# A nanobody against a BrnT family toxin

The target is a BrnT family toxin from the Terrabacteria group.

Target sequence: MEFDWDDANTEHIARHAVHPEEAEEAVTDPDRVGAPAYHAQNGERRQAITGQTEDGRLLTVILTRRDDLLRVITARDASESERRAYRR

Starting nanobody, numbered sequentially rather than by an antibody scheme: QVQLQESGGGLVQPGGSLRLSCAASGFTSSIASMRWYRQAPGEEREFVAFIRLRSGSTNYADSVKGRFTISRDNGKNTLYLQMNSLKPEDTAVYFCVANRRGSPLSWGQGTQVTVSS

The two are predicted to dock like this:
């Protein structure tokens, strides 16, 4: 599984103190919980994933597929409801 | 609860060095990783450096790689950022951030670094 990182999305998730490595760990967590895919305003198909990093941080990551790569749109700490969903 | 207090900021000329410290207090035994972020006026917060405490693994922003070193004092709850070859674009408030397992991030109040001739 390969990710599409550039300065734009790397800097965007830095607003939430999320490093690209942490977002990748959360997305690849075997126990991750996904929400149904949806379409953004521009028609782009997006998926929300809640997963745990190696260090025990729970993140929600919004993804889209671009060619053979996954692009992180945003990543942030999971909400209380997302945490409950993960721990179920 | 974990409290973080940064220190070591100040005014320095281009090419100079500073060492930032971040003292952690309170419930520190569950801290799994620590990091530095910075923010210049009118800019968004920018990642600087990251360390995982168990493995010692580190990551750096490309803009500081080779100039900055993140480290931790063994047996003490202090995080450091050694900043060498400072440039005017390094001017910012620097924040220490801790990740405790199962908890939201804890942020310090920040320390100002100004690089100016």
């Amino acid at each position: 599984m390969e990710f599409d990182w550039d300065d734009a999305n790397t800097e965007h998730i830095a607003r939430h103190a999320v490093h690209p490595e942490e977002a990748e760990e959360a997305v690849t967590d075997p126990d991750r919980v996904g929400a149904p895919a949806y379409h953004a305003q521009n028609g782009e198909r997006r998926q929300a994933i809640t997963g745990q990093t190696e260090d025990g941080r729970l993140l929600t990551v919004i993804l889209t597929r671009r060619d053979d790569l996954l692009r992180v749109i945003t990543a942030r700490d999971a909400s209380e409801s997302e945490r409950r969903a993960y721990r179920r | 609860q974990v409290q973080l207090q940064e220190s070591g900021g100040g005014l320095v000329q281009p090419g100079g060095s500073l060492r930032l410290s971040c003292a952690a207090s309170g419930f520190t035994s569950s801290i799994a990783s620590m990091r530095w972020y910075r923010q210049a006026p009118g800019e968004e917060r920018e990642f600087v450096a990251f360390i995982r405490l168990r493995s010692g693994s580190t990551n750096y922003a490309d803009s500081v790689k080779g100039r900055f070193t993140i480290s931790r004092d063994n047996g003490k709850n202090t995080l450091y950022l050694q900043m060498n070859s400072l440039k005017p674009e390094d001017t910012a408030v620097y924040f220490c951030v801790a990740n405790r397992r199962g908890s939201p991030l804890s942020w310090g109040q920040g320390t100002q670094v100004t690089v100016s001739s």

All structures here are computer models, and every binding outcome is a prediction drawn from them.

## CDR3 beside the target's Asp55 and Arg57

The first variant carries R101P. The binder's Arg101 hydrogen-bonds to the backbone of the target's Glu54 and Asp55 and packs against Asp55. The substitution is predicted to be tolerated, with no clear gain, and is not kept. Proline rests on the target's Gly56 instead, so the arginine's hydrogen bonds appear dispensable.

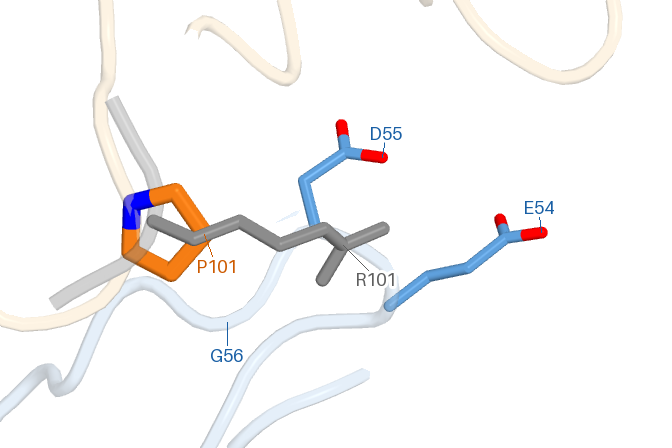
R101P near the target's Glu54, Asp55 and Gly56, with the old side chain gray, the new one orange and target residues blue. Only one of the repeated predictions is pictured each time, with dashes for its possible hydrogen bonds; the text counts only contacts that most of the models share.

L105F replaces a leucine that lies against the target's Arg57. This variant scores far below the starting design, and no reliable binding pose emerges. A rigid aromatic ring may fit poorly where the branched leucine sits.

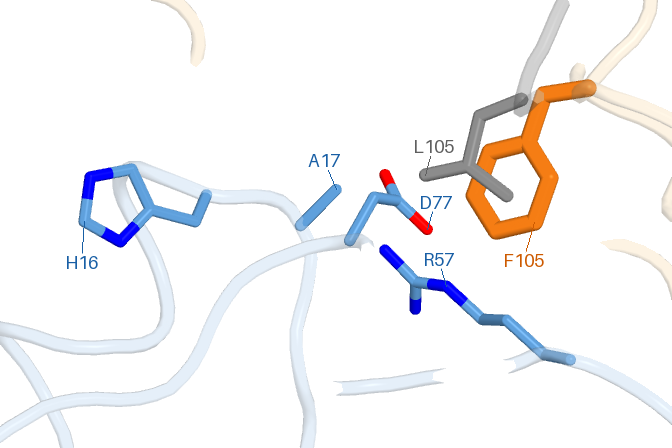
L105F with the target's His16, Ala17, Arg57 and Asp77.

The binder's Asn99 also touches the target's Arg57. N99R is predicted to be very damaging. The model cannot place the nanobody with confidence, plausibly because a long, positive side chain crowds and repels Arg57.

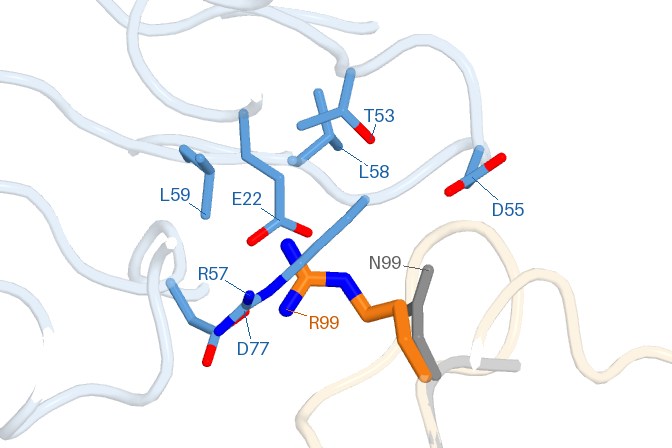
N99R laid onto the earlier pose, near the target's Asp55 and Arg57.

## Where CDR2 and CDR3 meet charged residues

R52I alters a CDR2 arginine that forms salt bridges with the target's Glu25, Glu54 and Asp55. Predicted binding is much weaker, and the pose becomes uncertain. Isoleucine cannot pair with carboxylates, so this acidic cluster probably loses an important partner.

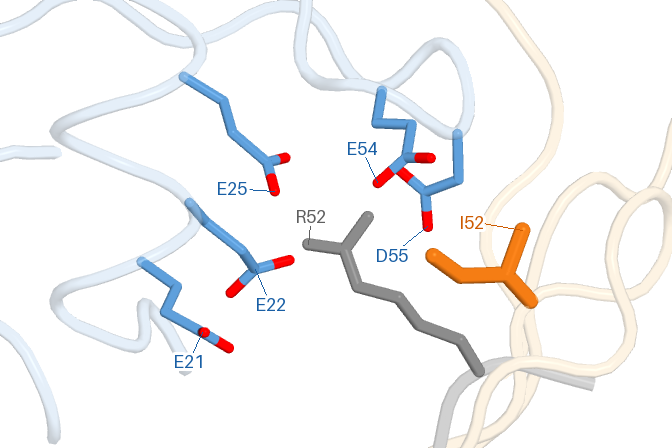
R52I among the target's Glu25, Glu54 and Asp55.

L105Y returns to the leucine against the target's Arg57. The variant underperforms badly in silico, again without a dependable pose. Tyrosine's hydroxyl offers no rescue, which suggests that the ring shared with phenylalanine is the difficulty.

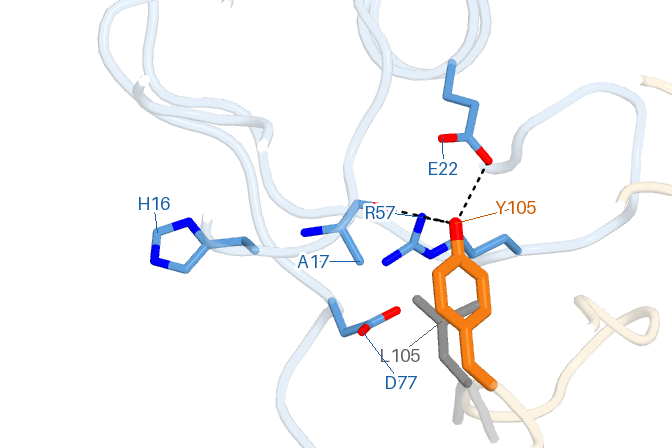
L105Y beside the target's Ala17, Arg57 and Asp77.

R52K keeps the positive charge facing the target's Glu25, Glu54 and Asp55. It scores below the starting design, and its placement is unresolved. Charge alone seems insufficient: arginine's longer reach and broad guanidinium group can engage several carboxylates more readily than lysine's amine.

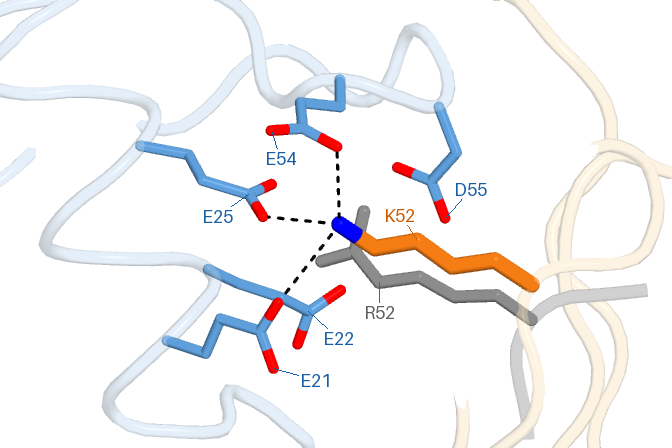
R52K with the target's Glu25, Glu54 and Asp55.

## CDR2 and its neighbors across the interface

S55R changes a binder serine that has no steady contact with the target. The substitution is predicted to be advantageous, and this variant becomes the best design so far. Arg55 forms salt bridges with the target's Glu21 and Glu54 and packs on Glu54, while the binder's Arg52 stops packing on Asp55. The gain probably comes from reaching acidic groups that serine is too short to engage.

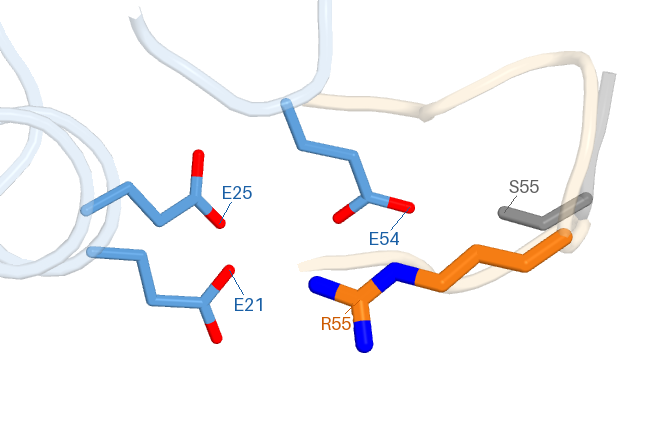
S55R near the target's Glu21, Glu25 and Glu54.

N59Y is added next, replacing an asparagine that touches the target's His19 and hydrogen-bonds to Glu21. The variant outperforms its parent in silico and is carried forward. Tyr59 lies against both residues. Its broad ring apparently more than repays the loss of the hydrogen bond and of a salt bridge between the binder's Arg52 and the target's Glu21.

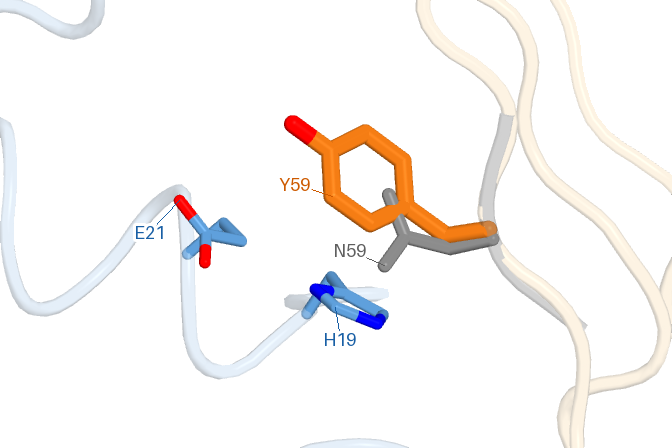
N59Y against the target's His19 and Glu21.

In L53Y/T58I/R101P, the old Leu53 and Thr58 make no steady target contact, while Arg101 still bonds to the backbone of the target's Glu54 and Asp55. Predicted binding is stronger, and all three substitutions are kept. Tyr53 and Ile58 remain without lasting contacts, and Pro101 only grazes the target's Asp55 and Gly56. These contacts do not explain the gain, and no single substitution can be credited; R101P alone was neutral in the starting design.

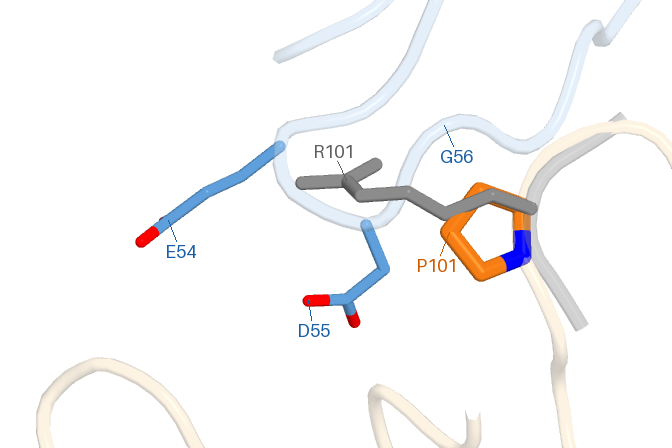
R101P from this variant, with the target's Glu54, Asp55 and Gly56.

## The loops around the target's Glu54 and Asp55

In the best design so far, the binder's Asn99 hydrogen-bonds to the backbone of the target's Asp55. N99V is predicted to be harmful and is set aside. Valine makes only faint contact with Asp55 and Arg57, and a new salt bridge from the binder's Arg35 to Asp55 does not compensate. Together with N99R, this suggests that the position suits a small polar side chain.

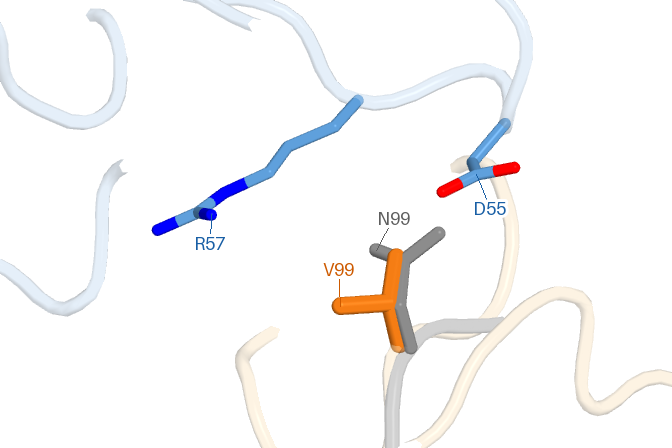
N99V beside the target's Asp55 and Arg57.

F50N/R52K replaces both the phenylalanine resting on the target's His19 and Glu22 and the arginine paired with Glu25, Glu54 and Asp55. The variant scores far below the best design so far. The nanobody shifts: Asn50 touches the target's Pro30 and hydrogen-bonds to Asp31, which Lys52 also contacts. The binder's Ser33, Tyr37 and Arg45 lose their respective contacts with Asp55, Ala14 and the Arg15 backbone. R52K was already unfavorable alone, so the share due to F50N is unclear.

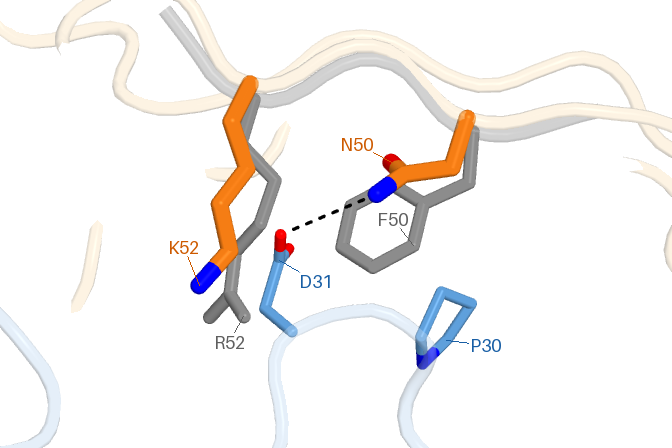
F50N/R52K by the target's Pro30 and Asp31, with the old binder laid onto the variant's pose.

R54Y/N99Y/L105S changes the binder's Arg54, which just brushes the target's Glu54, along with Asn99 at the Asp55 backbone and Leu105 at Arg57. The combination is predicted to be very harmful and yields no trustworthy complex. Bulk at position 99 and lost packing at 105 are both plausible causes.

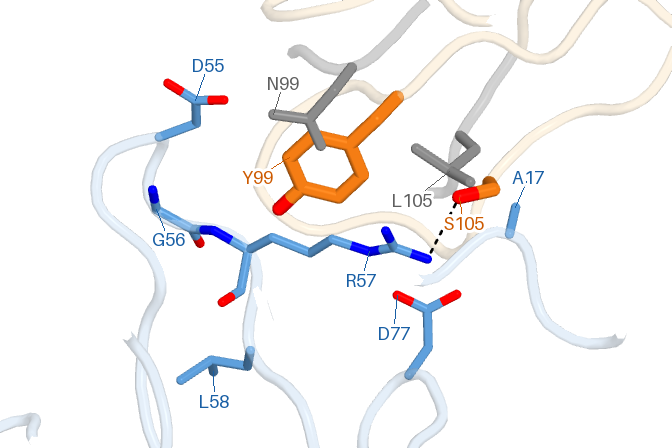
N99Y and L105S near the target's Asp55, Gly56 and Arg57.

R52H/N99F/L105D replaces the arginine at the acidic cluster and the same two CDR3 residues, which contact the target's Asp55 and Arg57. It underperforms by a wide margin in silico, with no settled pose. Histidine is shorter than arginine and mostly neutral, and phenylalanine's side chain cannot replace asparagine's hydrogen bond. Aspartate might pair with Arg57, but any such benefit fails to rescue the set.

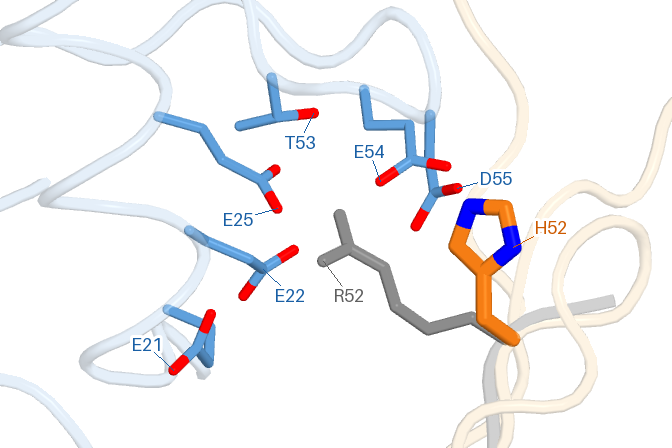
R52H laid onto the earlier pose, among the target's Glu25, Glu54 and Asp55.

A32N/R54N/N99R alters the binder's Ala32 and Asn99, both in contact with the target's Asp55, and Arg54 at the fringe of Glu54. Predicted binding is far weaker, and the model finds no convincing arrangement. N99R was very damaging alone and could account for this, so little is learned about the other two substitutions.

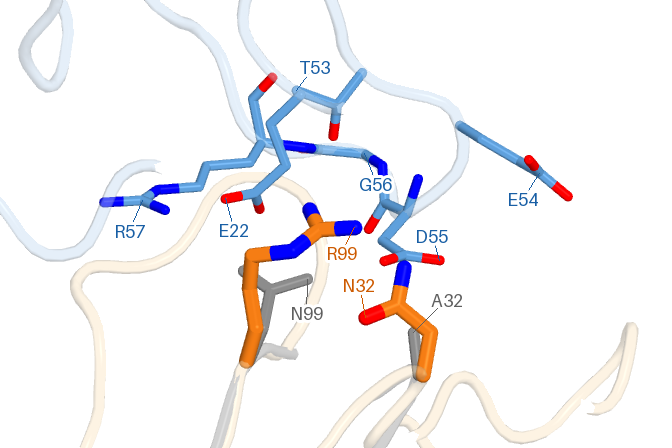
A32N and N99R laid onto the earlier pose, near the target's Glu54, Asp55 and Arg57.

R55N/N99K/L105I replaces the binder's Arg55, salt-bridged to the target's Glu54, together with Asn99 at Asp55 and Leu105 at Arg57. This variant falls far below the best design so far in silico, and its pose is uncertain. Removing the salt bridge and placing a positive charge near Arg57 may both contribute. Whether isoleucine alone would serve at 105 remains unknown.

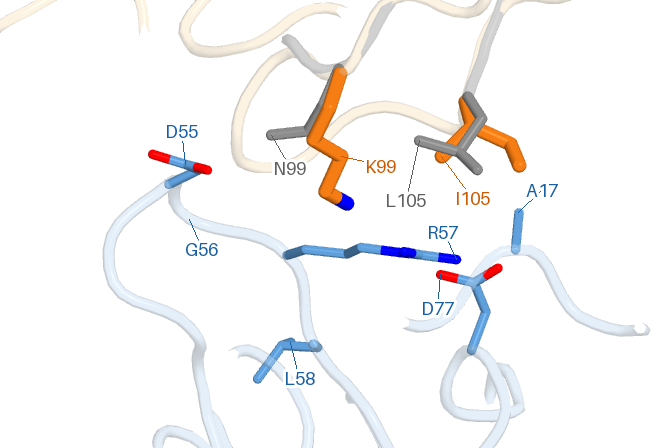
N99K and L105I laid onto the earlier pose, beside the target's Asp55, Gly56 and Arg57.

R54K/S103E involves two peripheral binder residues: Arg54 scarcely reaches the target's Glu54, and Ser103 has no steady contact. The pair is predicted to be helpful, making this the best design so far. Lys54 stays marginal and Glu103 finds no lasting partner. Elsewhere, Pro101 now packs on the target's Asp55, while Asn99 loses its hydrogen bond to that residue's backbone. A small adjustment of CDR3 is possible, but the contacts offer no clear explanation.

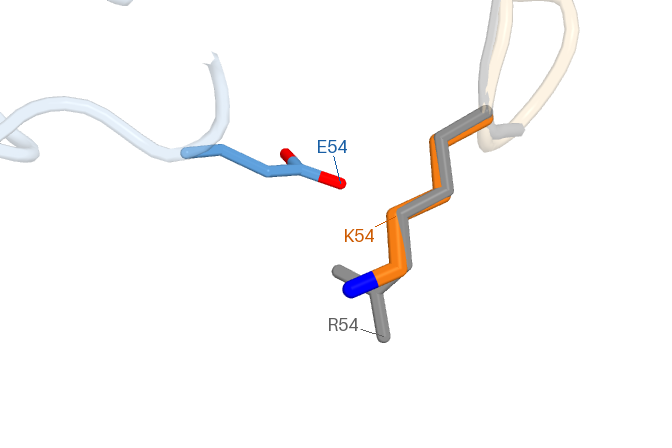
R54K next to the target's Glu54.

## CDR1 between the target's Glu22 and Asp55

S33R replaces a binder serine that hydrogen-bonds to the target's Asp55. The substitution is predicted to be very damaging, leaving no reliable pose. Although the surroundings are acidic, there is probably too little room here for arginine.

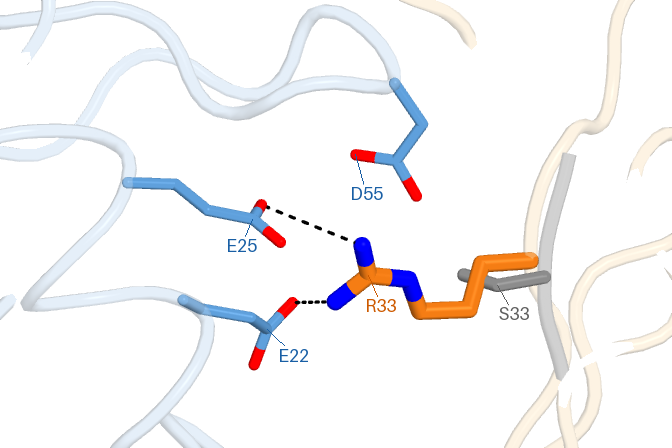
S33R near the target's Glu22, Glu25 and Asp55.

S33I/R35K/Y59N changes that serine again, along with Arg35 and Tyr59. The binder's Arg35 bonds to the target's Ala17 backbone and pairs with Glu22, despite lying near the like-charged Arg57, and Tyr59 covers His19 and Glu21. The variant scores far below its parent and cannot be docked with confidence. It removes the serine hydroxyl, shortens the basic side chain and reverses a favorable substitution, any of which could contribute.

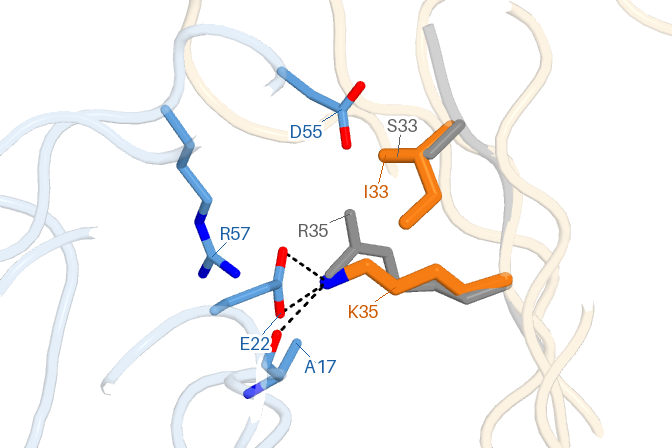
S33I and R35K with the target's Ala17, Glu22, Asp55 and Arg57.

## What the target wants from a binder

The best design overall carries L53Y/R54K/S55R/T58I/N59Y/R101P/S103E. It scores far above the starting nanobody, and its interface is modeled with confidence.

Final sequence: QVQLQESGGGLVQPGGSLRLSCAASGFTSSIASMRWYRQAPGEEREFVAFIRYKRGSIYYADSVKGRFTISRDNGKNTLYLQMNSLKPEDTAVYFCVANRPGEPLSWGQGTQVTVSS

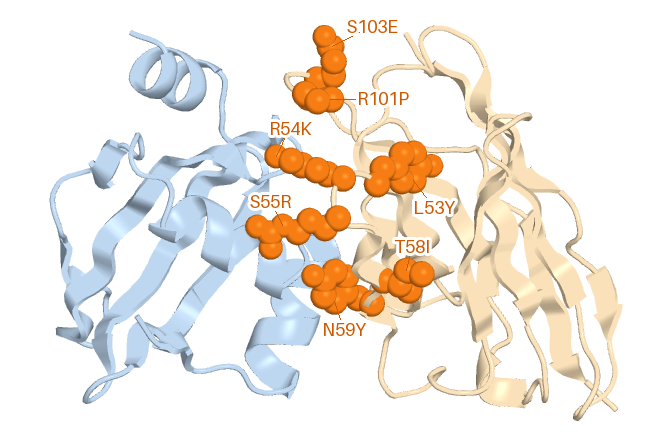
The final complex, with the target pale blue, the binder pale orange and side chains that differ from the start as orange spheres.

The predictions favor arginines facing the target's acidic patch. In the final model, the binder's Arg52 pairs with Glu25 and Asp55, Arg55 with Glu54, and Arg35 with Glu22. At position 52, even lysine falls short.

They also favor aromatic cover for the target's His19, supplied by the binder's Phe47, Phe50 and Tyr59, though only Tyr59 is supported by a single substitution. Untested framework residues extend the interface: Tyr37 packs on the target's Ala14 and Ala17, Trp107 on Ala17, and Glu44 and Arg45 engage Arg15.

Around the target's Asp55, Gly56 and Arg57, the models prefer compact side chains. The binder's Ala32, Ser33 and Pro101 meet Asp55, the Gly102 backbone bonds to that of Gly56, and Leu105 rests on Arg57. Asparagine remains the preferred residue at 99, even without a steady final contact.

The predictions argue against aromatic rings at 105, arginine at 33 or 99, valine at 99 and replacing Arg52. Added positive charge appears useful where it has room to reach a carboxylate, as at binder position 55, and costly where the interface seems already tightly filled.